The target is an alanine racemase N-terminal domain-containing protein from Neisseriaceae.

Target sequence: MLIEINISGDPAKHGIAPEELPALAQAIAPLPRLNLRGLMCVASHTDNSDQLRQQFTQMHSLLAQLRPHAPQADTLSMGMSSDMNLAIECGATMVRIGSAIFGKRDYPNAA

Starting antibody Fv, numbered sequentially along each chain: VH: EVQLVESGGGLVKPGGSLKLSCAASGFTDDSLYMSWVRQTPEKRLEWVAMISISTGRTYYPDSVKGRFTISRDNAKNTLYLQMSSLRSEDTAMYYCARDNFAGSFAYWGQGTLVTVSA VL: DIQMTQSPASQSASLGESVTITCLASQTIYTVLAWYQQKPGKSPQLLIYAADLLADGVPSRFSGSGSGTKFSFKISSLQAEDFVSYYCQQYYTYTPTFGGGTKLEIK

Predicted complex (target, then binder):
């Protein structure tokens, strides 16, 4: 299970606000049938690499804040074709290229 | 255990060049970045270069951009800082630093002193 | 660049007291802030990351708080080894920046 974060703040996008994560994590942690593995997001659709890097860096910090509640959380799913390299720089462990999903070990040529 | 050891510091005249090295050993965690951070005689800390471990992209503040170059050995054991066009304000203790996959500087070397003086 | 304004520049206190150090960011950095301790003649050491998470091996008398632009770092029950220098640092942007530092001195 991954929690989706609305990292862009766009009300048309899915996910919880970053500020809601601590309460949700505490509520999920004692549930025996849920295995909280990490977080995911869909970043802003933009050419502004600074904005994208800031969103991805915030996601990485949120994963760190999740770990006291879910020590097994090791997954950060963020990044797509146009921003894949930047997402990987910021600690993405899974990226999506088209319909395919890639884990850190299987990343396509990011250079 | 993680260990970072800087070398290559010394006395150099303004306009001169110097290459710093940082030998790294004992890595058990992935880091996002490796960095150089300097501390001035006034005790101010300044980041001066960063390289992404995953992509190799390099980043610099405006104060050193075009004068400093960070690089890594392909064996991933050594980090370098090539400094050129050195100025008196570049006088500082230079630290090699690395994060513990969190982006903050969890590991620091002991530093190497660079003095730029006429 | 994001400017970090750290205060106070120096602080006097007695053993067993508590102190609080403040950092202000020139724009939001959310929670992407670290605190470092530096003993004389030594390199800085990470105490706190993500604004409020203790690094491994750091005593619980150290704590951090804040988000957005205002951050606090607190030492409860000061011990002799705590009277050294402290720095905040944002690592939200690709150009990380540090506060000016706080020297903590024994009364």
């Amino acid at each position: 299970m991954l929690i989706e974060i609305n990292i862009s703040g766009d009300p048309a996008k899915h996910g919880i606000a970053p500020e809601e994560l601590p309460a949700l994590a505490q509520a999920i942690a004692p549930l025996p049938r849920l295995n909280l593995r990490g977080l995911m997001c869909v970043a802003s659709h933009t050419d502004n690499s600074d904005q994208l890097r800031q969103q991805f860096t915030q996601m990485h910090s949120l994963l760190a804040q999740l770990r006291p509640h879910a020590p097994q959380a090791d997954t950060l799913s963020m990044g797509m074709s146009s921003d894949m390299n930047l997402a990987i720089e910021c600690g993405a462990t899974m990226v999506r290229i088209g319909s395919a999903i890639f884990g850190k070990r299987d990343y396509p040529n990011a250079a | 255990e993680v260990q970072l050891v800087e070398s290559g510091g010394g006395l150099v005249k303004p306009g001169g060049s110097l290459k710093l090295s940082c030998a790294a050993s004992g890595f058990t965690d992935d880091s996002l970045y490796m960095s150089w951070v300097r501390q001035t005689p006034e005790k101010r800390l300044e980041w001066v270069a960063m390289i992404s471990i995953s992509t190799g992209r390099t980043y610099y503040p405006d104060s050193v951009k075009g004068r400093f170059t960070i690089s890594r050995d392909n064996a991933k054991n050594t980090l370098y800082l090539q400094m050129s066009s050195l100025r008196s304000e570049d006088t500082a203790m230079y630290y090699c630093a690395r994060d513990n996959f969190a982006g903050s500087f969890a590991y620091w070397g002991q530093g190497t002193l660079v003095t730029v003086s006429a | 660049d994001i400017q970090m304004t750290q205060s106070p520049a120096s602080q006097s206190a007695s053993l067993g007291e508590s102190v609080t150090i403040t950092c202000l960011a020139s724009q939001t950095i959310y929670t992407v802030l670290a605190w470092y301790q530096q003993k004389p003649g030594k390199s800085p050491q990470l105490l706190i990351y993500a604004a409020d998470l203790l690094a491994d091996g750091v005593p619980s008398r150290f704590s951090g708080s804040g988000s957005g632009t205002k951050f606090s770092f607190k030492i409860s029950s000061l011990q002799a080894e705590d009277f050294v220098s402290y720095y905040c640092q944002q690592y939200y942007t690709y150009t990380p920046t540090f506060g000016g530092g706080t020297k903590l001195e024994i009364k």

All structures and binding outcomes here are model predictions, not measurements.

## Design 1: Positions 32, 33 and 52

Heavy-chain L32I and Y33M, with light-chain D52E, give a variant predicted to bind less tightly than the parent sequence. Originally, L32 rests against target C90, Y33 hydrogen-bonds to target R53 and the E89 backbone, and D52 grazes target Q65. The variant cannot be placed reliably. Methionine lacks tyrosine's hydroxyl, a plausible cost, but any of the mutations could be responsible.

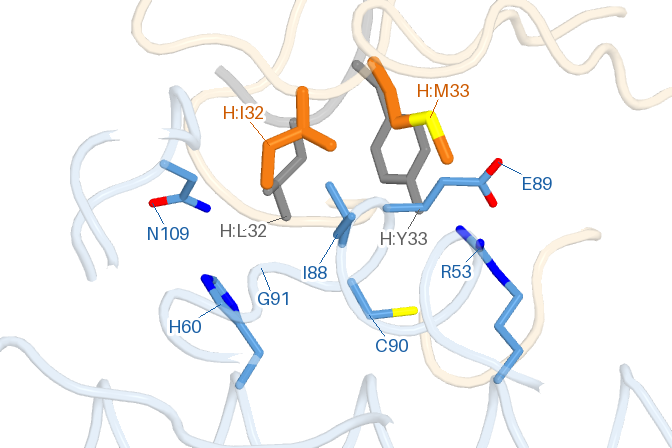
Heavy-chain L32I and Y33M near target R53, E89 and C90, with old side chains gray, new ones orange and target residues blue. Throughout, dashed lines are the polar contacts of just the one model drawn; a bond that most other predictions lack is treated as absent in the text.

## Design 2: Three loops at once

Heavy-chain L32Y and F101G, plus light-chain Y30H, weaken predicted binding. In the parent, L32 touches target C90, F101 meets G91 and hydrogen-bonds through its backbone to H60, and Y30 lies against Q58. No dependable binding arrangement emerges, and the mutations' effects cannot be separated here.

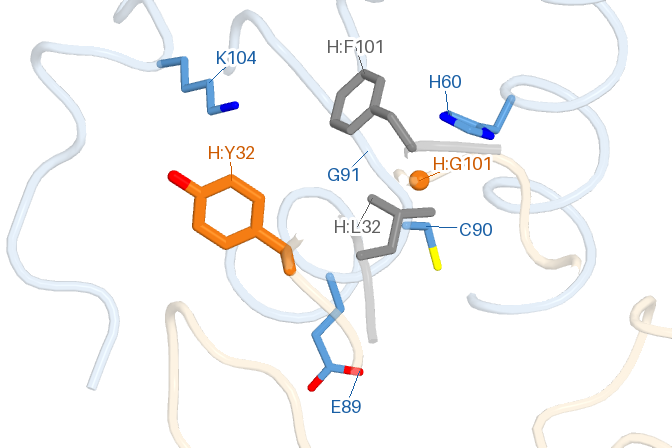
Heavy-chain L32Y and F101G overlaid on the parent's pose, near target H60, C90 and G91.

## Design 3: Tryptophan, phenylalanine and proline

Heavy-chain L32W with light-chain Y30F and A50P probably means a loss in affinity, going by the model. The original residues sit by target C90, Q58 and S61/Q65, respectively, while the variant's position is uncertain. Tryptophan may crowd the C90 site, or proline may strain its loop.

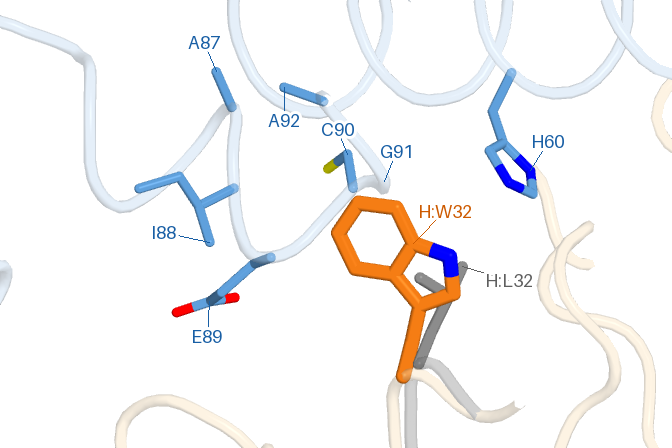
Heavy-chain L32W overlaid on the parent's pose, near target H60, C90 and G91.

## Design 4: Heavy-chain 32 alone

With only heavy-chain L32Y, modelled binding goes down. Leucine's contact with target C90 gives way to an unresolved pose, suggesting that this spot suits a compact hydrophobic side chain better than a large ring. This mutation could by itself explain design 2.

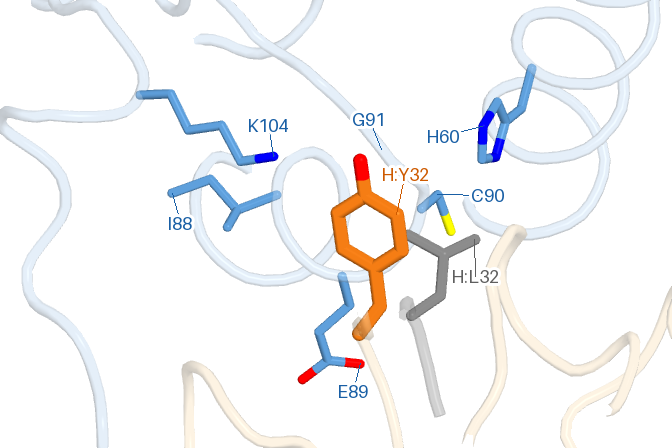
Heavy-chain L32Y near target H60, C90 and G91.

## Design 5: Light-chain 30 alone

The light-chain Y30H variant is predicted to bind far more tightly than the parent. Tyrosine simply leans on target Q58, whereas histidine keeps that contact and adds a hydrogen bond. Light-chain V32 also gains contact with target S61. The smaller ring, with nitrogens that can pair with glutamine's amide, may let the loop sit closer.

Y30H carries forward into the parent sequence. Its benefit was apparently masked by the accompanying mutations in design 2.

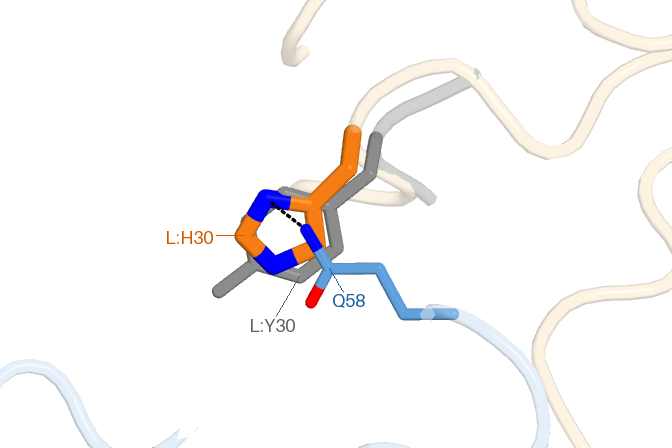
Light-chain Y30H beside target Q58.

## Design 6: Heavy-chain 57

Heavy-chain R57S leaves predicted binding about as it was. Arginine lies against target E89 and forms a salt bridge with it; serine offers a hydrogen bond instead. Light-chain T93 also loses touch with target Q54. A neutral polar partner seems sufficient here, perhaps because neighboring residues also hold E89. The parent keeps R57.

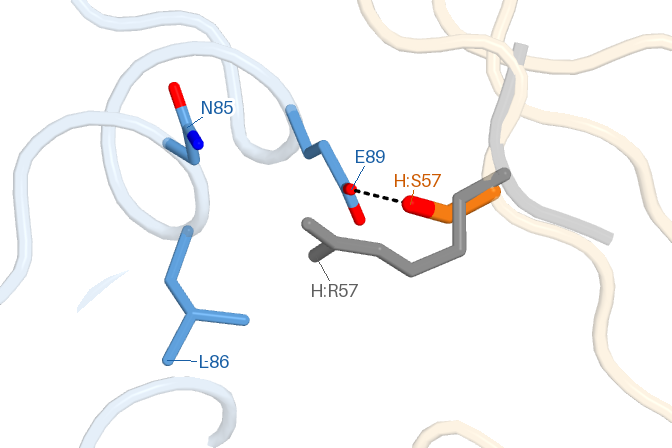
Heavy-chain R57S near target N85, L86 and E89.

## Design 7: Three aromatic positions

For heavy-chain Y59Q and F101E with light-chain Y92T, the model points to a large loss in affinity. In the current parent, Y59 hydrogen-bonds to target E89, F101 lies against R67, and Y92 covers Q54. The variant has no reliable placement. Glutamate could in principle pair with R67, but removing so much aromatic surface may outweigh any such benefit.

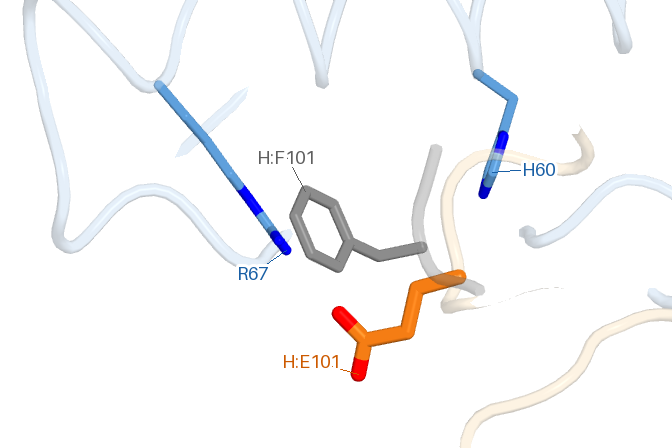
Heavy-chain F101E overlaid on the parent's pose, near target H60 and R67.

## Design 8: Light-chain 91

After light-chain Y91I, computed binding moves neither up nor down to any real extent, so the parent stays. Tyrosine only brushes target T57 and S61, and isoleucine brushes T57, consistent with a minor role.

Light-chain H30 loses its hydrogen bond to target Q58, and light-chain T93 its contact with Q54. The unchanged outcome cautions against crediting that hydrogen bond with all of design 5's gain.

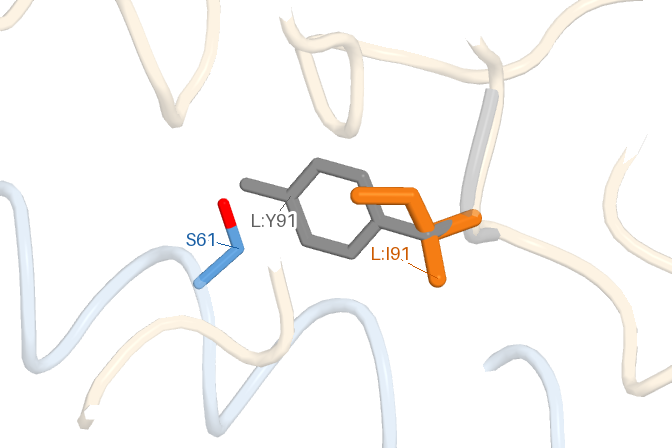
Light-chain Y91I beside target S61.

## Design 9: Proline at heavy-chain 33

The heavy-chain Y33P variant is expected to bind far less tightly than the parent. Tyrosine links target R53 and the E89 backbone through hydrogen bonds, while the proline variant finds no convincing pose. Proline lacks the reach and polar tip to bridge them, and may also distort the loop.

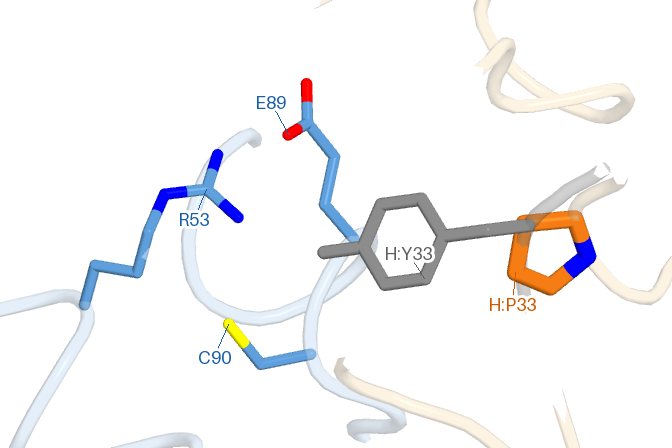
Heavy-chain Y33P overlaid on the parent's pose, near target R53, E89 and C90.

## Design 10: A framework position

Light-chain Y49W makes the binder hold on far more weakly in the prediction. This framework tyrosine sits against target A64 on a helix; with tryptophan, the model cannot settle on a placement. The wider ring may not fit, though the contacts do not establish a cause.

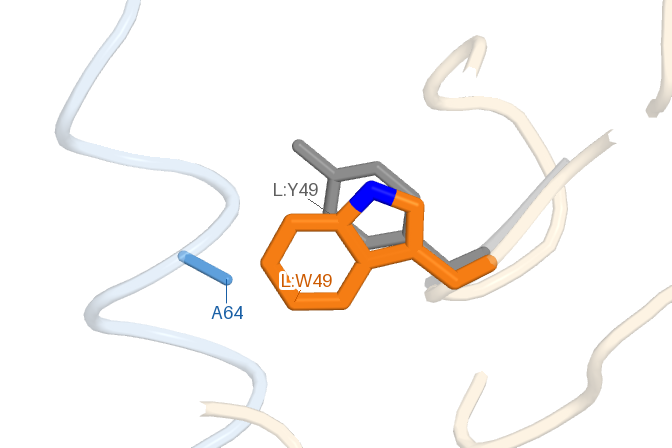
Light-chain Y49W beside target A64.

## Design 11: Leucine at heavy-chain 33

Heavy-chain Y33L reads as a large loss in predicted affinity, again without a trustworthy pose. Leucine avoids proline's backbone constraint, yet cannot reproduce tyrosine's hydrogen bonds to target R53 and E89. Together, these variants suggest that the tyrosine side chain itself matters.

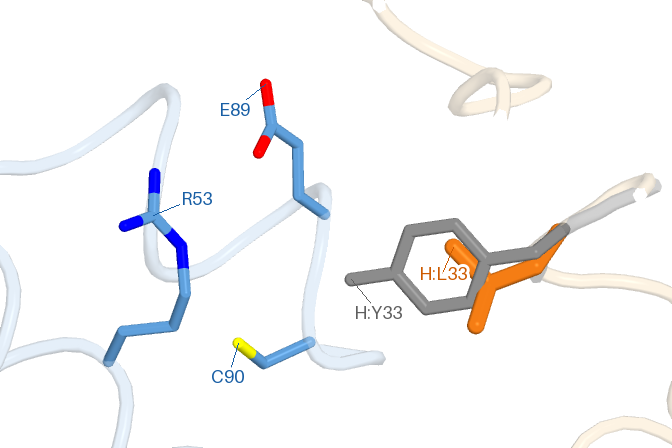
Heavy-chain Y33L near target R53, E89 and C90.

## Design 12: Positions 33, 101 and 94

With heavy-chain Y33F and F101L plus light-chain Y94W, modelled binding falls. F33 only skims target E89, losing tyrosine's hydrogen bonds there and to R53. L101 trades contact with target R67 for a backbone hydrogen bond to H60. W94 keeps target R53 but swaps D50 for E89 and C90, and light-chain A50 gains a backbone hydrogen bond to target Q65.

New contacts evidently do not guarantee a gain. The missing hydroxyl at position 33 is a likely contributor, though it is not isolated.

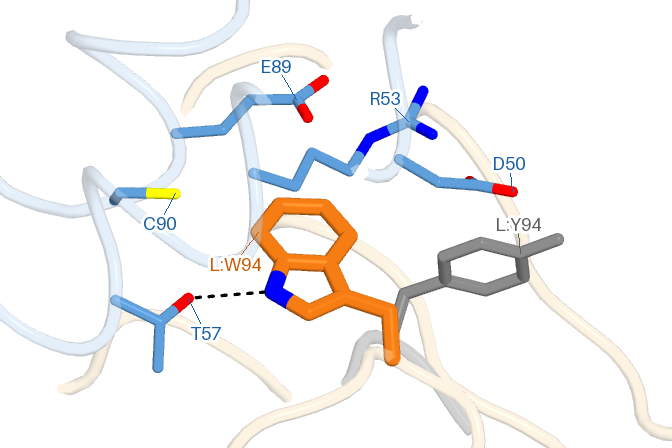
Light-chain Y94W among target D50, R53, E89 and C90.

## Design 13: Light-chain 92

The light-chain Y92M variant is predicted to bind less tightly than the parent. Both side chains touch target Q54, but elsewhere heavy-chain L32 loses target H60 and light-chain V32 loses target S61. The rigid ring may help seat the whole antibody in a way flexible methionine cannot.

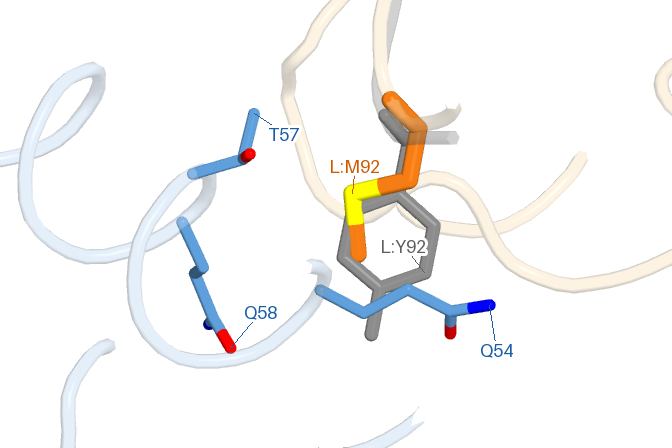
Light-chain Y92M near target Q54, T57 and Q58.

## Design 14: Aspartate, asparagine and arginine

Heavy-chain L32D with light-chain H30N and Y92R makes predicted binding much weaker. In the parent, L32 nestles among target H60, C90 and G91, H30 hydrogen-bonds to Q58, and Y92 covers Q54. The variant's placement is unclear. Burying aspartate's charge in leucine's place could be costly, but the light chain also loses its rings at 30 and 92.

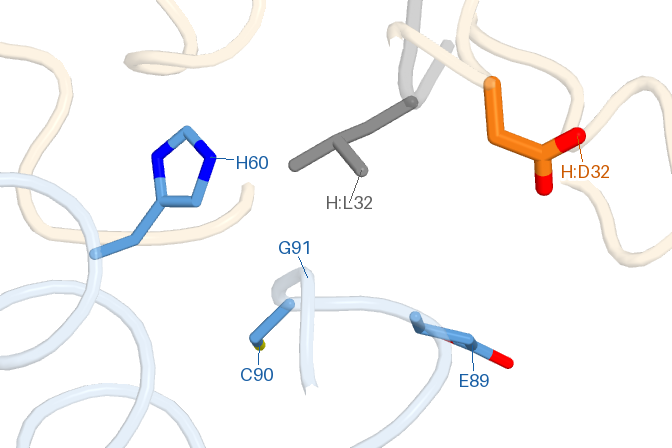
Heavy-chain L32D overlaid on the parent's pose, near target H60, C90 and G91.

## Design 15: Around target E89

The model's verdict on heavy-chain Y33Q, S52H and T55Y is a large drop in affinity, with no credible pose. All three original residues meet target E89: Y33 and T55 hydrogen-bond to it, and S52 sits against it. Larger rings at 52 and 55 may crowd the glutamate, although losing Y33 could be enough.

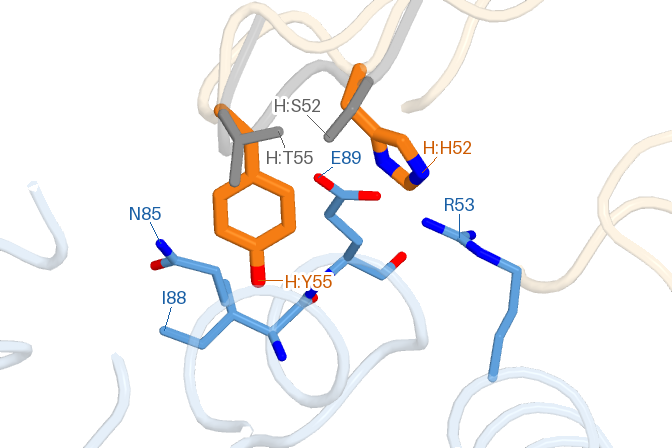
Heavy-chain S52H and T55Y overlaid on the parent's pose, near target R53, N85 and E89.

## Design 16: Light-chain 31, 52 and 53

With light-chain T31N, D52N and L53V, computed binding rises. T31 hydrogen-bonds to target Q65; N31 keeps that link, adds side-chain and backbone hydrogen bonds to S61, and fits against both. N52 grazes Q65, where D52 has no steady contact, and V53 retains Q65 but gives up A64. Light-chain A50 gains a backbone hydrogen bond to target Q65, while light-chain T93 loses target Q54.

Asparagine's amide can donate and accept hydrogen bonds, which plausibly suits this polar helix face. No mutation is tested alone, so the credit is shared, and all three carry forward.

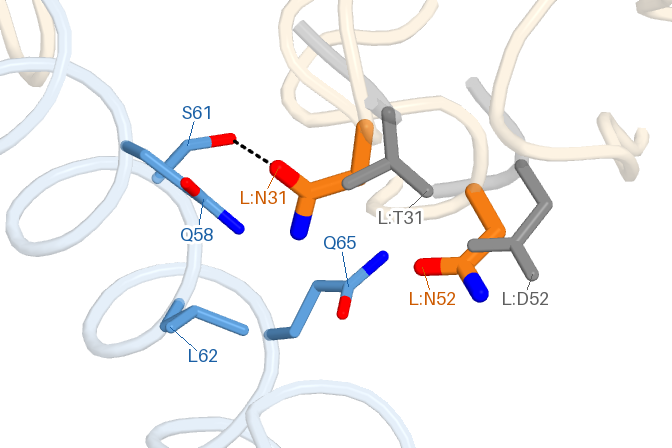
Light-chain T31N and D52N near target Q58, S61 and Q65.

## What this target wants

The best design overall is design 16, carrying light-chain Y30H, T31N, D52N and L53V. It is predicted to bind far better than the start, with moderate confidence in the modelled interface.

Final sequence: VH: EVQLVESGGGLVKPGGSLKLSCAASGFTDDSLYMSWVRQTPEKRLEWVAMISISTGRTYYPDSVKGRFTISRDNAKNTLYLQMSSLRSEDTAMYYCARDNFAGSFAYWGQGTLVTVSA VL: DIQMTQSPASQSASLGESVTITCLASQTIHNVLAWYQQKPGKSPQLLIYAANVLADGVPSRFSGSGSGTKFSFKISSLQAEDFVSYYCQQYYTYTPTFGGGTKLEIK

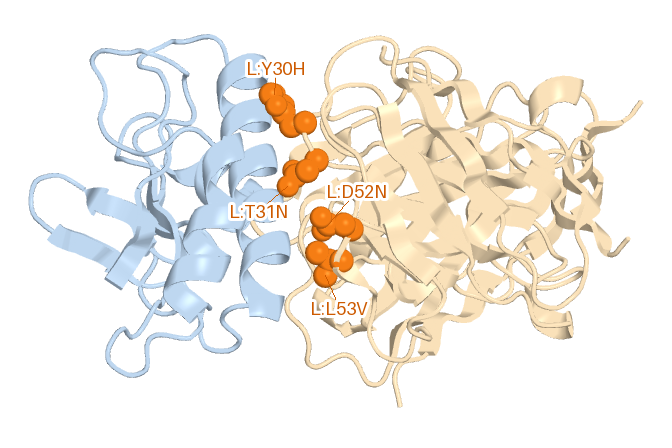
The final complex, with the target pale blue, the binder pale orange and side chains changed from the start as orange spheres.

On the heavy chain, the predictions favor keeping the polar network around target R53 and E89, formed by Y33, S52, T55 and Y59. Tyrosine at 33 has the strongest support, while position 57 accepts arginine or serine. Compact, hydrophobic L32 suits target C90 and G91. D30 forms a salt bridge with target K104, though its importance is untested.

On the light chain, they favor modestly sized hydrogen-bonding residues facing target Q58, S61 and Q65: histidine at 30, and asparagine at 31 in combination with N52 and V53. Tyrosines remain at 49 against target A64, at 92 against Q54, and at 94 against D50 and R53, while 91 tolerates isoleucine.

The predictions argue against replacing heavy-chain Y33, putting a large ring at heavy-chain 32, enlarging light-chain Y49, or trading light-chain Y92 for a flexible side chain. Charge at heavy-chain 32 and extra bulk around target E89 also look unfavorable, though that evidence comes only from combined mutations.